The target was a SprT-like domain-containing protein from Blautia. Its site was a largely hydrophobic surface built from helices and their neighboring loops, and the starting design was an 80-residue helical minibinder. Every structure and binding outcome described here was computed rather than measured.

Target sequence: MQDCKVNILGTEWNIIFQTIEQDKAFADCDGYCDPTVKKIHVRLYTDEEVKEQKFGYESREEHRKRVIRHEILHAFMFESGLWQNSFCADVPWAMGEEMIDFYAIQSPKIFKVFQELDIL

Starting binder: SDDAAFAKYLRALKIIIADNGLKAEFSEEEYRAMFDQAVAIVRRNYGLPPDKPVADFTKEQKMAAFMLYVPIYMMRARQQ

The binder's third helix made most of the initial contacts, lying across the target's Phe76, Met99, Tyr103 and Phe114. Its first helix met the target's Ile110 and Val113, and its second reached Leu9 and Ser80. Each mutant was built on the best design so far, the baseline, and compared with it.

The first mutant combined I16V, K59W, F66M and R78I, and was predicted to hold the target more tightly. On the binder's third helix, Trp59 rested on the target's Leu120, which lysine had only grazed. Ile78 kept the target's Met95 but gave up a salt bridge to Glu98. Binder Val16 and Met66 each lost a neighbor, the latter retaining the target's Phe114 and Ile119. Better hydrophobic matching may have helped, though no single substitution could be credited. All four entered the baseline.

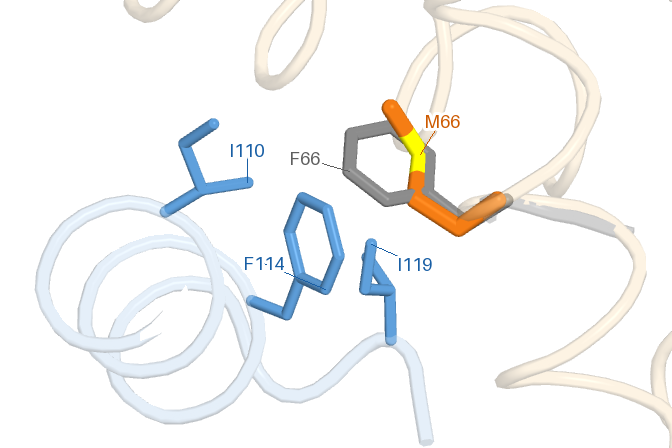
F66M beside the target's Ile110, Phe114 and Ile119, with the old side chain in gray, the new one in orange and target residues in blue. Dashes in these pictures mark polar contacts in a single prediction; some don't hold up in repeat predictions, and the text doesn't count them.

Following N20D, Y46F, K62I and I72F, predicted binding was far worse, and the binder could not be placed reliably. The original side chains, spread over all three helices, had touched the target's Phe102, Leu9 and Gly10, Leu120, and Leu82, respectively. Without a trustworthy structure, the cause remained open.

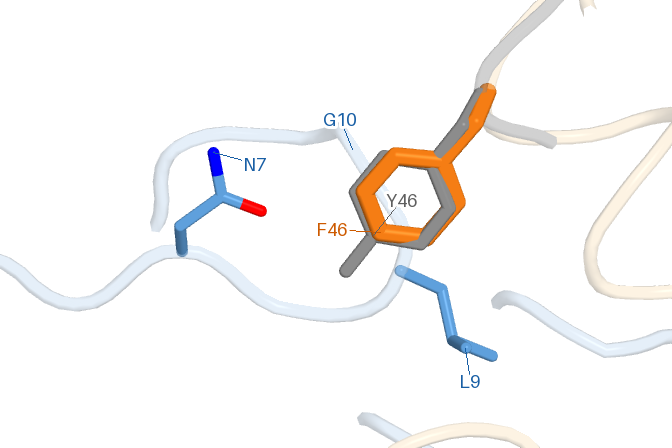
Y46F near the target's Asn7, Leu9 and Gly10.

N45W with M67L made computed binding much weaker, again with no dependable model of the complex. Binder Asn45, on the second helix, had hydrogen-bonded to the backbone of the target's Leu9 and Glu79, a job tryptophan is poorly shaped for. Binder Met67 had lain against the target's Phe76 and Phe111, where a branched leucine might fit differently.

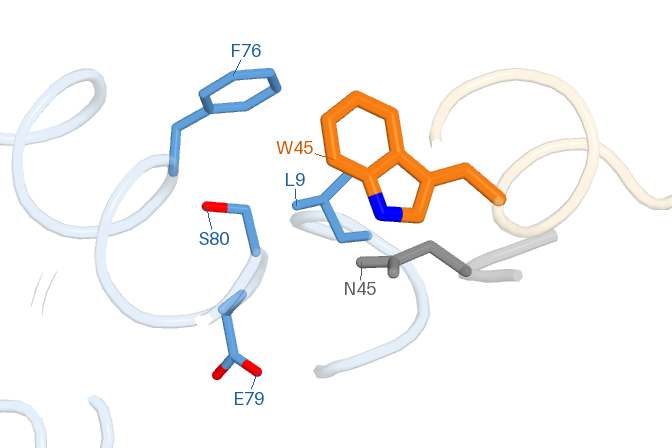
N45W with the target's Leu9, Phe76, Glu79 and Ser80.

I'd call P71M with M75L a big winner for predicted binding. On the third helix, Met71 kept the target's Met77 and Tyr103 and traded Met99 for Leu82. Binder Leu75 left the target's Val91 but added Met77, Trp83 and Met99 to its contact with Leu82. The pair probably filled this greasy patch better, and removing a proline may also have steadied the helix. Both were carried forward.

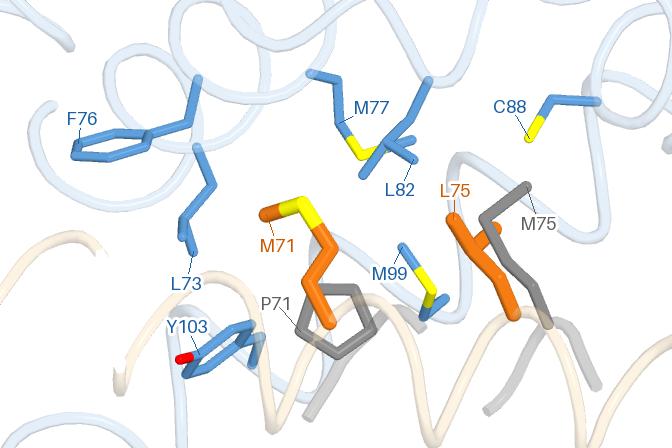
P71M and M75L among the target's Met77, Leu82, Met99 and Tyr103.

Y9L and L68D left the modelled hold far looser, with the binder's placement uncertain. Its Tyr9 had touched the target's Ile119, and its Leu68 the target's Leu9. Burying aspartate against a leucine would be costly, although the loss of the aromatic ring could also have mattered.

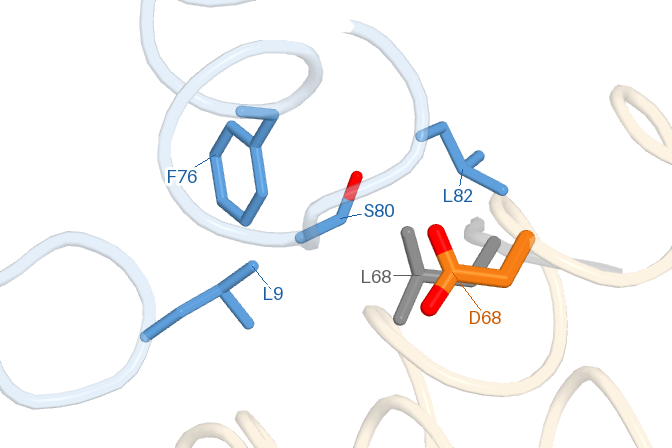
L68D near the target's Leu9, Phe76, Ser80 and Leu82.

With R44W, M66P, L75A and R76K, the target was expected to be held much more weakly. Binder Trp44 lost arginine's hydrogen bond to the target's Ser80 backbone, and Ala75 touched only the target's Trp93, abandoning leucine's patch. Binder Pro66 kept its neighbors but may have strained the helix, while position 76 made no lasting contact either way.

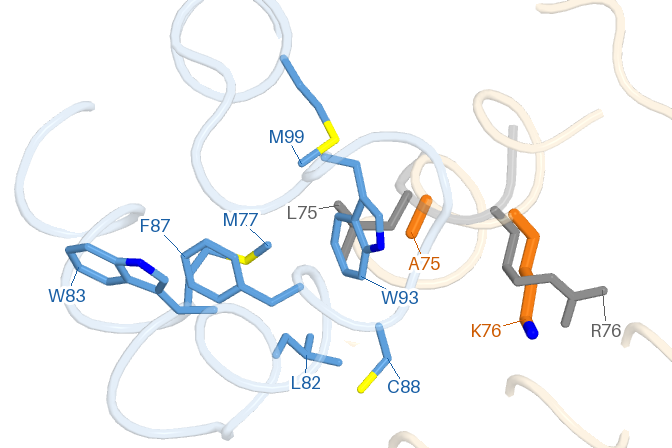
L75A and R76K with the target's Met77, Leu82, Trp93 and Met99.

Following N45I and L68F, the target was predicted to be bound far less well, and no reliable arrangement emerged. Both binder positions had bordered the target's Leu9. Isoleucine cannot supply asparagine's hydrogen bond to the target's Glu79 backbone, and phenylalanine may have crowded the corner.

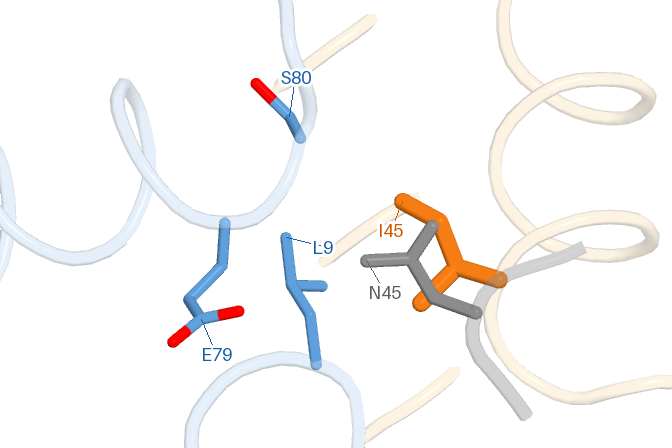
N45I beside the target's Leu9, Glu79 and Ser80.

I78M with Q79Y made essentially no difference to computed binding. Near the binder's C-terminus, Met78 touched the target's Val91, Met95 and Met99, just as isoleucine had. Binder Tyr79 preserved the hydrogen bond to the target's Phe87 backbone and added Val91. With the contacts largely conserved, the tie was unsurprising, and the baseline stayed.

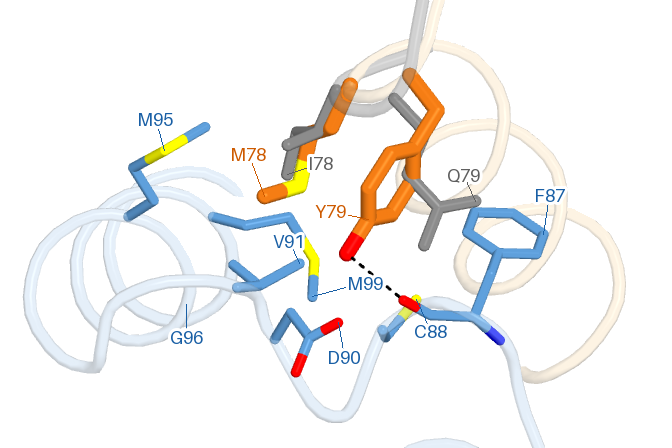
I78M and Q79Y with the target's Phe87, Val91, Met95 and Met99.

I'd call A12K with N45V a heavy loser in the predictions, which could not settle on a complex. Binder Ala12 had only brushed the target's Val113, Leu117 and Ile119, awkward company for a long, charged lysine. Valine again removed binder Asn45's hydrogen bonding. Every replacement of that asparagine fared badly, though always alongside another substitution.

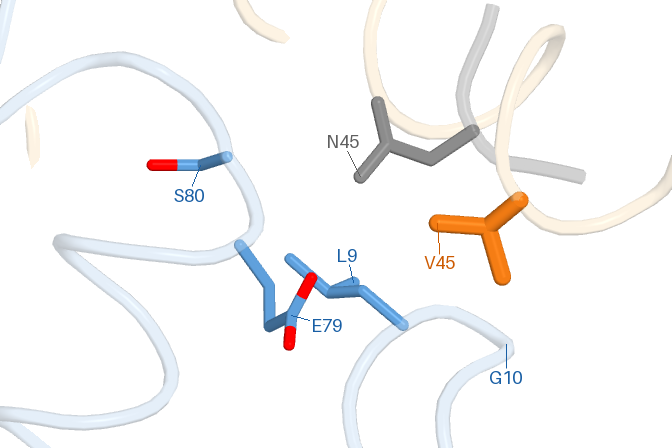
N45V near the target's Leu9, Gly10, Glu79 and Ser80.

L22F and A64V left the predicted grip much looser. Phe22, in a binder loop, still met the target's Phe102, while Val64 touched the target's Leu9 as well as Phe76. Farther along, binder Met63 and Val70 lost the target's Phe114, suggesting that extra bulk had shifted the third helix.

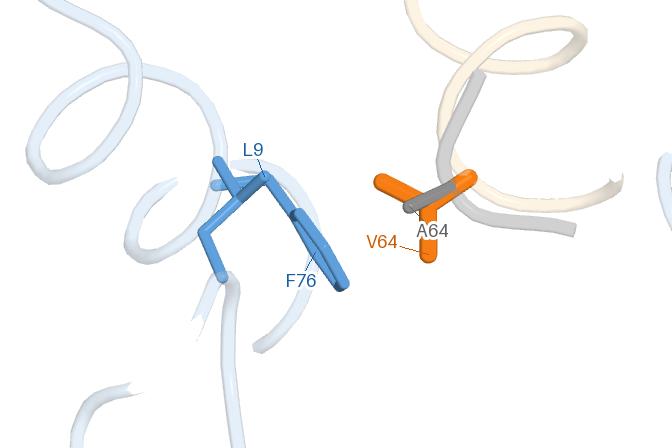
A64V beside the target's Leu9 and Phe76.

With A64N, M66W, R76Y and I78L, the modelled hold was far weaker. Binder Asn64 also reached the target's Leu9, and Trp66 exchanged the target's Ile119 for Ile110, including a backbone hydrogen bond. Binder Leu78 retained only the target's Met99, and Tyr76 stayed off the interface. Binder Met67 lost the target's Phe111, so the new contacts apparently came at the expense of existing packing.

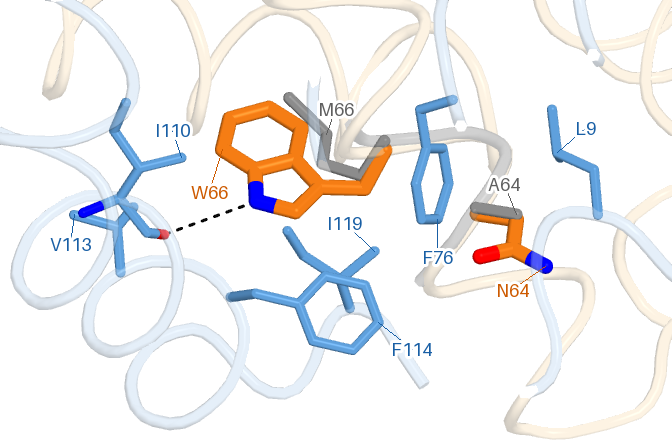
M66W and A64N with the target's Leu9, Phe76, Ile110 and Phe114.

Following D19Q, R44E, L75R and Q79N, predicted binding was worse. Binder Glu44 and Asn79 lost the hydrogen bonds to the target's Ser80 and Phe87 backbone, while position 19 remained marginal. Binder Arg75 bonded to the target's Leu82 backbone, probably a poor exchange for leucine's hydrophobic packing.

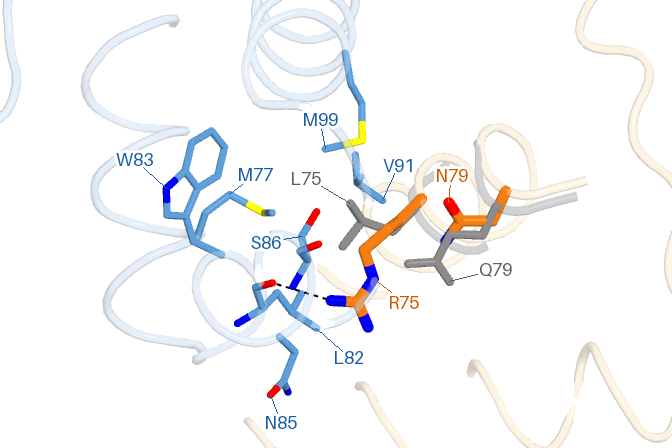
L75R and Q79N near the target's Met77, Leu82, Val91 and Met99.

K8R with A12V made computed binding weaker. On the first helix, Val12 gained packing against the target's Phe114 and Ile119, but Arg8 lacked lysine's hydrogen bond to the target's Asp118 backbone. Binder Tyr9 also slipped off the target's Ile119. Preserving a charge did not preserve its interaction.

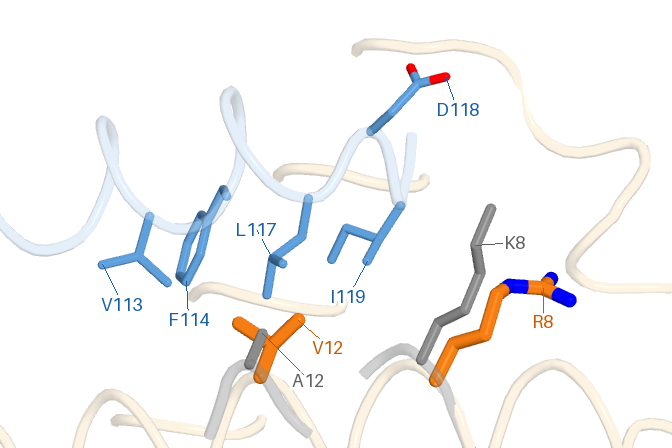
A12V and K8R beside the target's Phe114, Asp118 and Ile119.

I'd call R11Y with I78K a loser for predicted binding. Binder Tyr11 touched the target's Leu117, as arginine had. Binder Lys78 formed a salt bridge with the target's Glu98 but gave up Val91, Met95 and Met99. As in the first mutant, the version with isoleucine came out ahead, hinting that an exposed ion pair was worth less than packing.

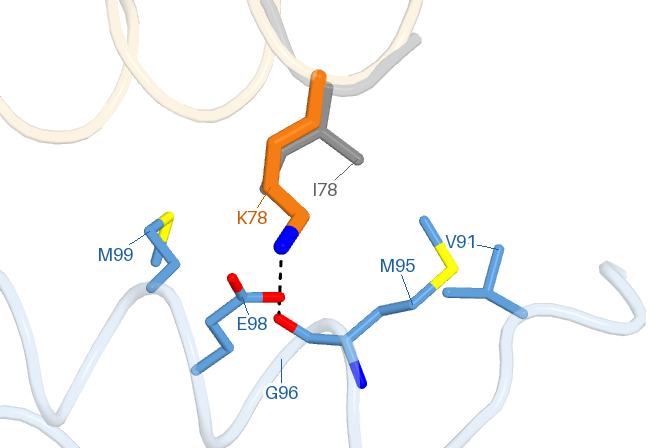
I78K with the target's Val91, Met95, Glu98 and Met99.

N20D and A64D left the expected hold far looser. Binder Asp20 lost asparagine's hydrogen bond to the target's Lys109. Binder Asp64 bonded to the target's Leu9 backbone but put a charge against Phe76. As in both other mutants that enlarged position 64, binder Val70 lost the target's Phe114, which suggested that alanine's small size mattered.

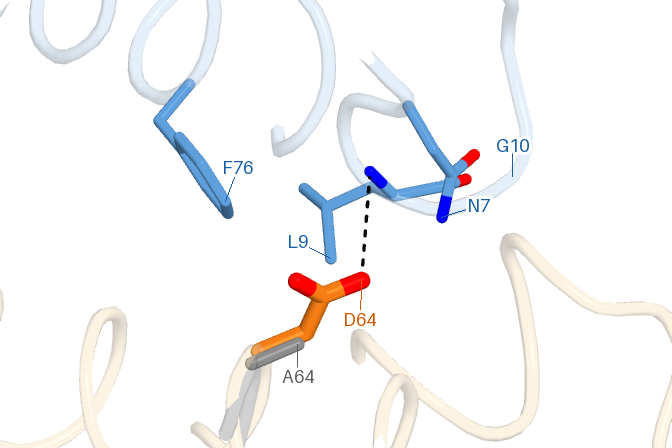
A64D near the target's Asn7, Leu9, Gly10 and Phe76.

With R11F and Q79Y, the target was predicted to be held more weakly. Binder Phe11 kept the target's Leu117, while Tyr79 touched the target's Phe87, Asp90 and Val91, this time without the backbone hydrogen bond. Since Q79Y had appeared in a neutral mutant, suspicion leaned toward R11F, though its own contacts offered no explanation.

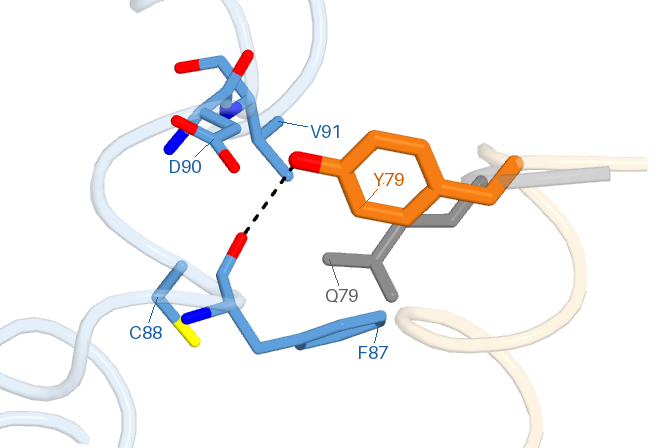
Q79Y beside the target's Phe87, Cys88, Asp90 and Val91.

Following N20L and V70F, modelled binding was much worse. Binder Leu20 spread over the target's Phe102, Gln106, Lys109 and Ile110 but lost its hydrogen bond. Binder Phe70 left the target's Phe114 for Phe102 and Ile110. Binder Met67 also lost its backbone hydrogen bond to the target's Tyr103, as though the larger side chains had displaced the helix.

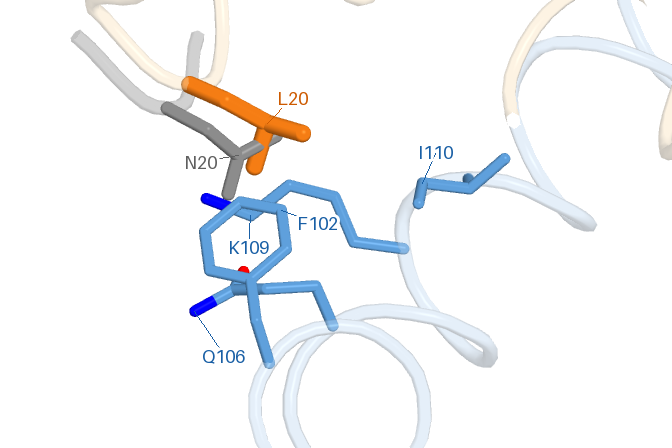
N20L among the target's Phe102, Gln106, Lys109 and Ile110.

I15K with Q37H made predicted binding stronger. Lys15, on the binder's first helix, kept the target's Val113 but released Leu117, while His37, on the second, only skimmed the target's Leu82, like glutamine before it. These contacts did not explain the gain, though lysine might suit an edge near the target's acidic Glu116. Both substitutions joined the baseline.

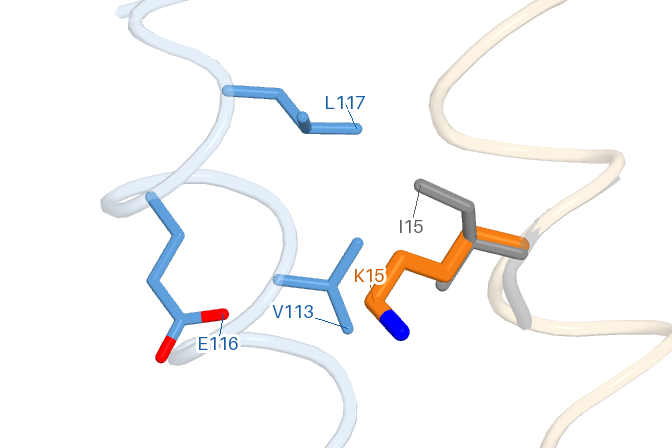
I15K near the target's Val113, Glu116 and Leu117.

I'd call R11K with V70Y a major loser for computed binding. Binder Lys11 sat closer against the target's Leu117, while Tyr70 kept the target's Tyr103 but swapped Phe114 for Ile110. Binder Met71 lost the target's Leu82, just as it had alongside V70F, suggesting that an aromatic ring was too large at position 70.

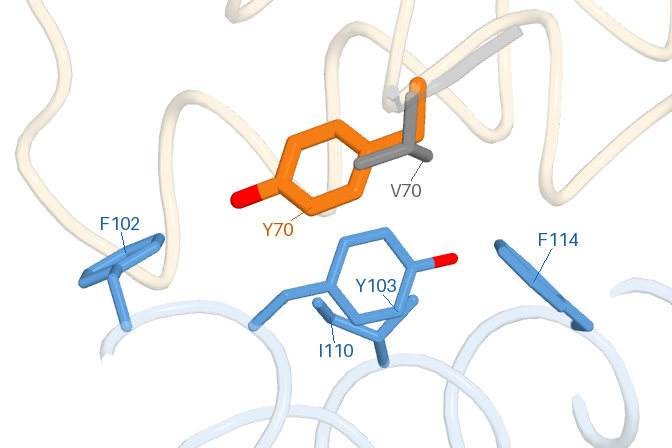
V70Y with the target's Phe102, Tyr103, Ile110 and Phe114.

The best design overall carried I15K, I16V, Q37H, K59W, F66M, P71M, M75L and R78I. It was predicted to bind far better than the starting design, with a confidently modelled interface.

Final binder: SDDAAFAKYLRALKKVIADNGLKAEFSEEEYRAMFDHAVAIVRRNYGLPPDKPVADFTWEQKMAAMMLYVMIYMLRAIQQ

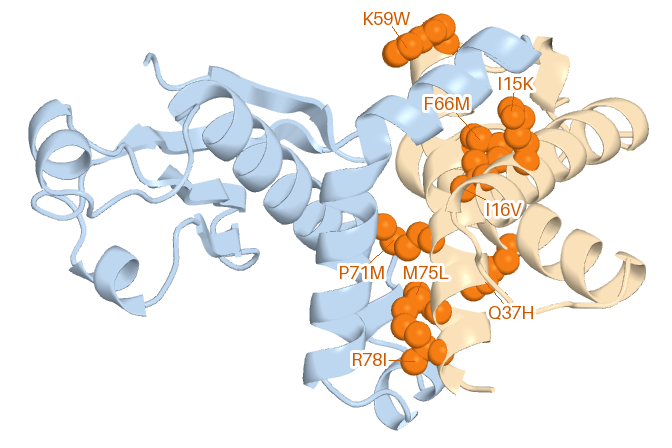
The final complex, with the target in pale blue, the binder in pale orange and side chains that differ from the start as orange spheres.

For this target, the predictions favored a closely fitted hydrophobic face on the binder's third helix. Methionines at binder positions 63, 66 and 67 covered the target's Phe76, Phe111 and Phe114, with binder Trp59 on the target's Leu120. Binder Met71, Met74 and Leu75 filled the patch around the target's Met77, Leu82, Met99 and Tyr103, and isoleucine or methionine at 78 extended it to Val91 and Met95. Binder positions 64 and 70 did best kept small, as alanine and valine.

Around that face, the predictions favored polar side chains that could reach the target's backbone: binder Lys8 to Asp118, Arg44 to Ser80, Asn45 to Glu79 and Gln79 to Phe87. Since substitutions always came in groups, these preferences are inferences. The patterns to avoid were extra bulk at binder positions 64 and 70, charges at 64, 68, 75 and 78, and replacing Arg44 or Asn45, even when the mutant made new contacts elsewhere.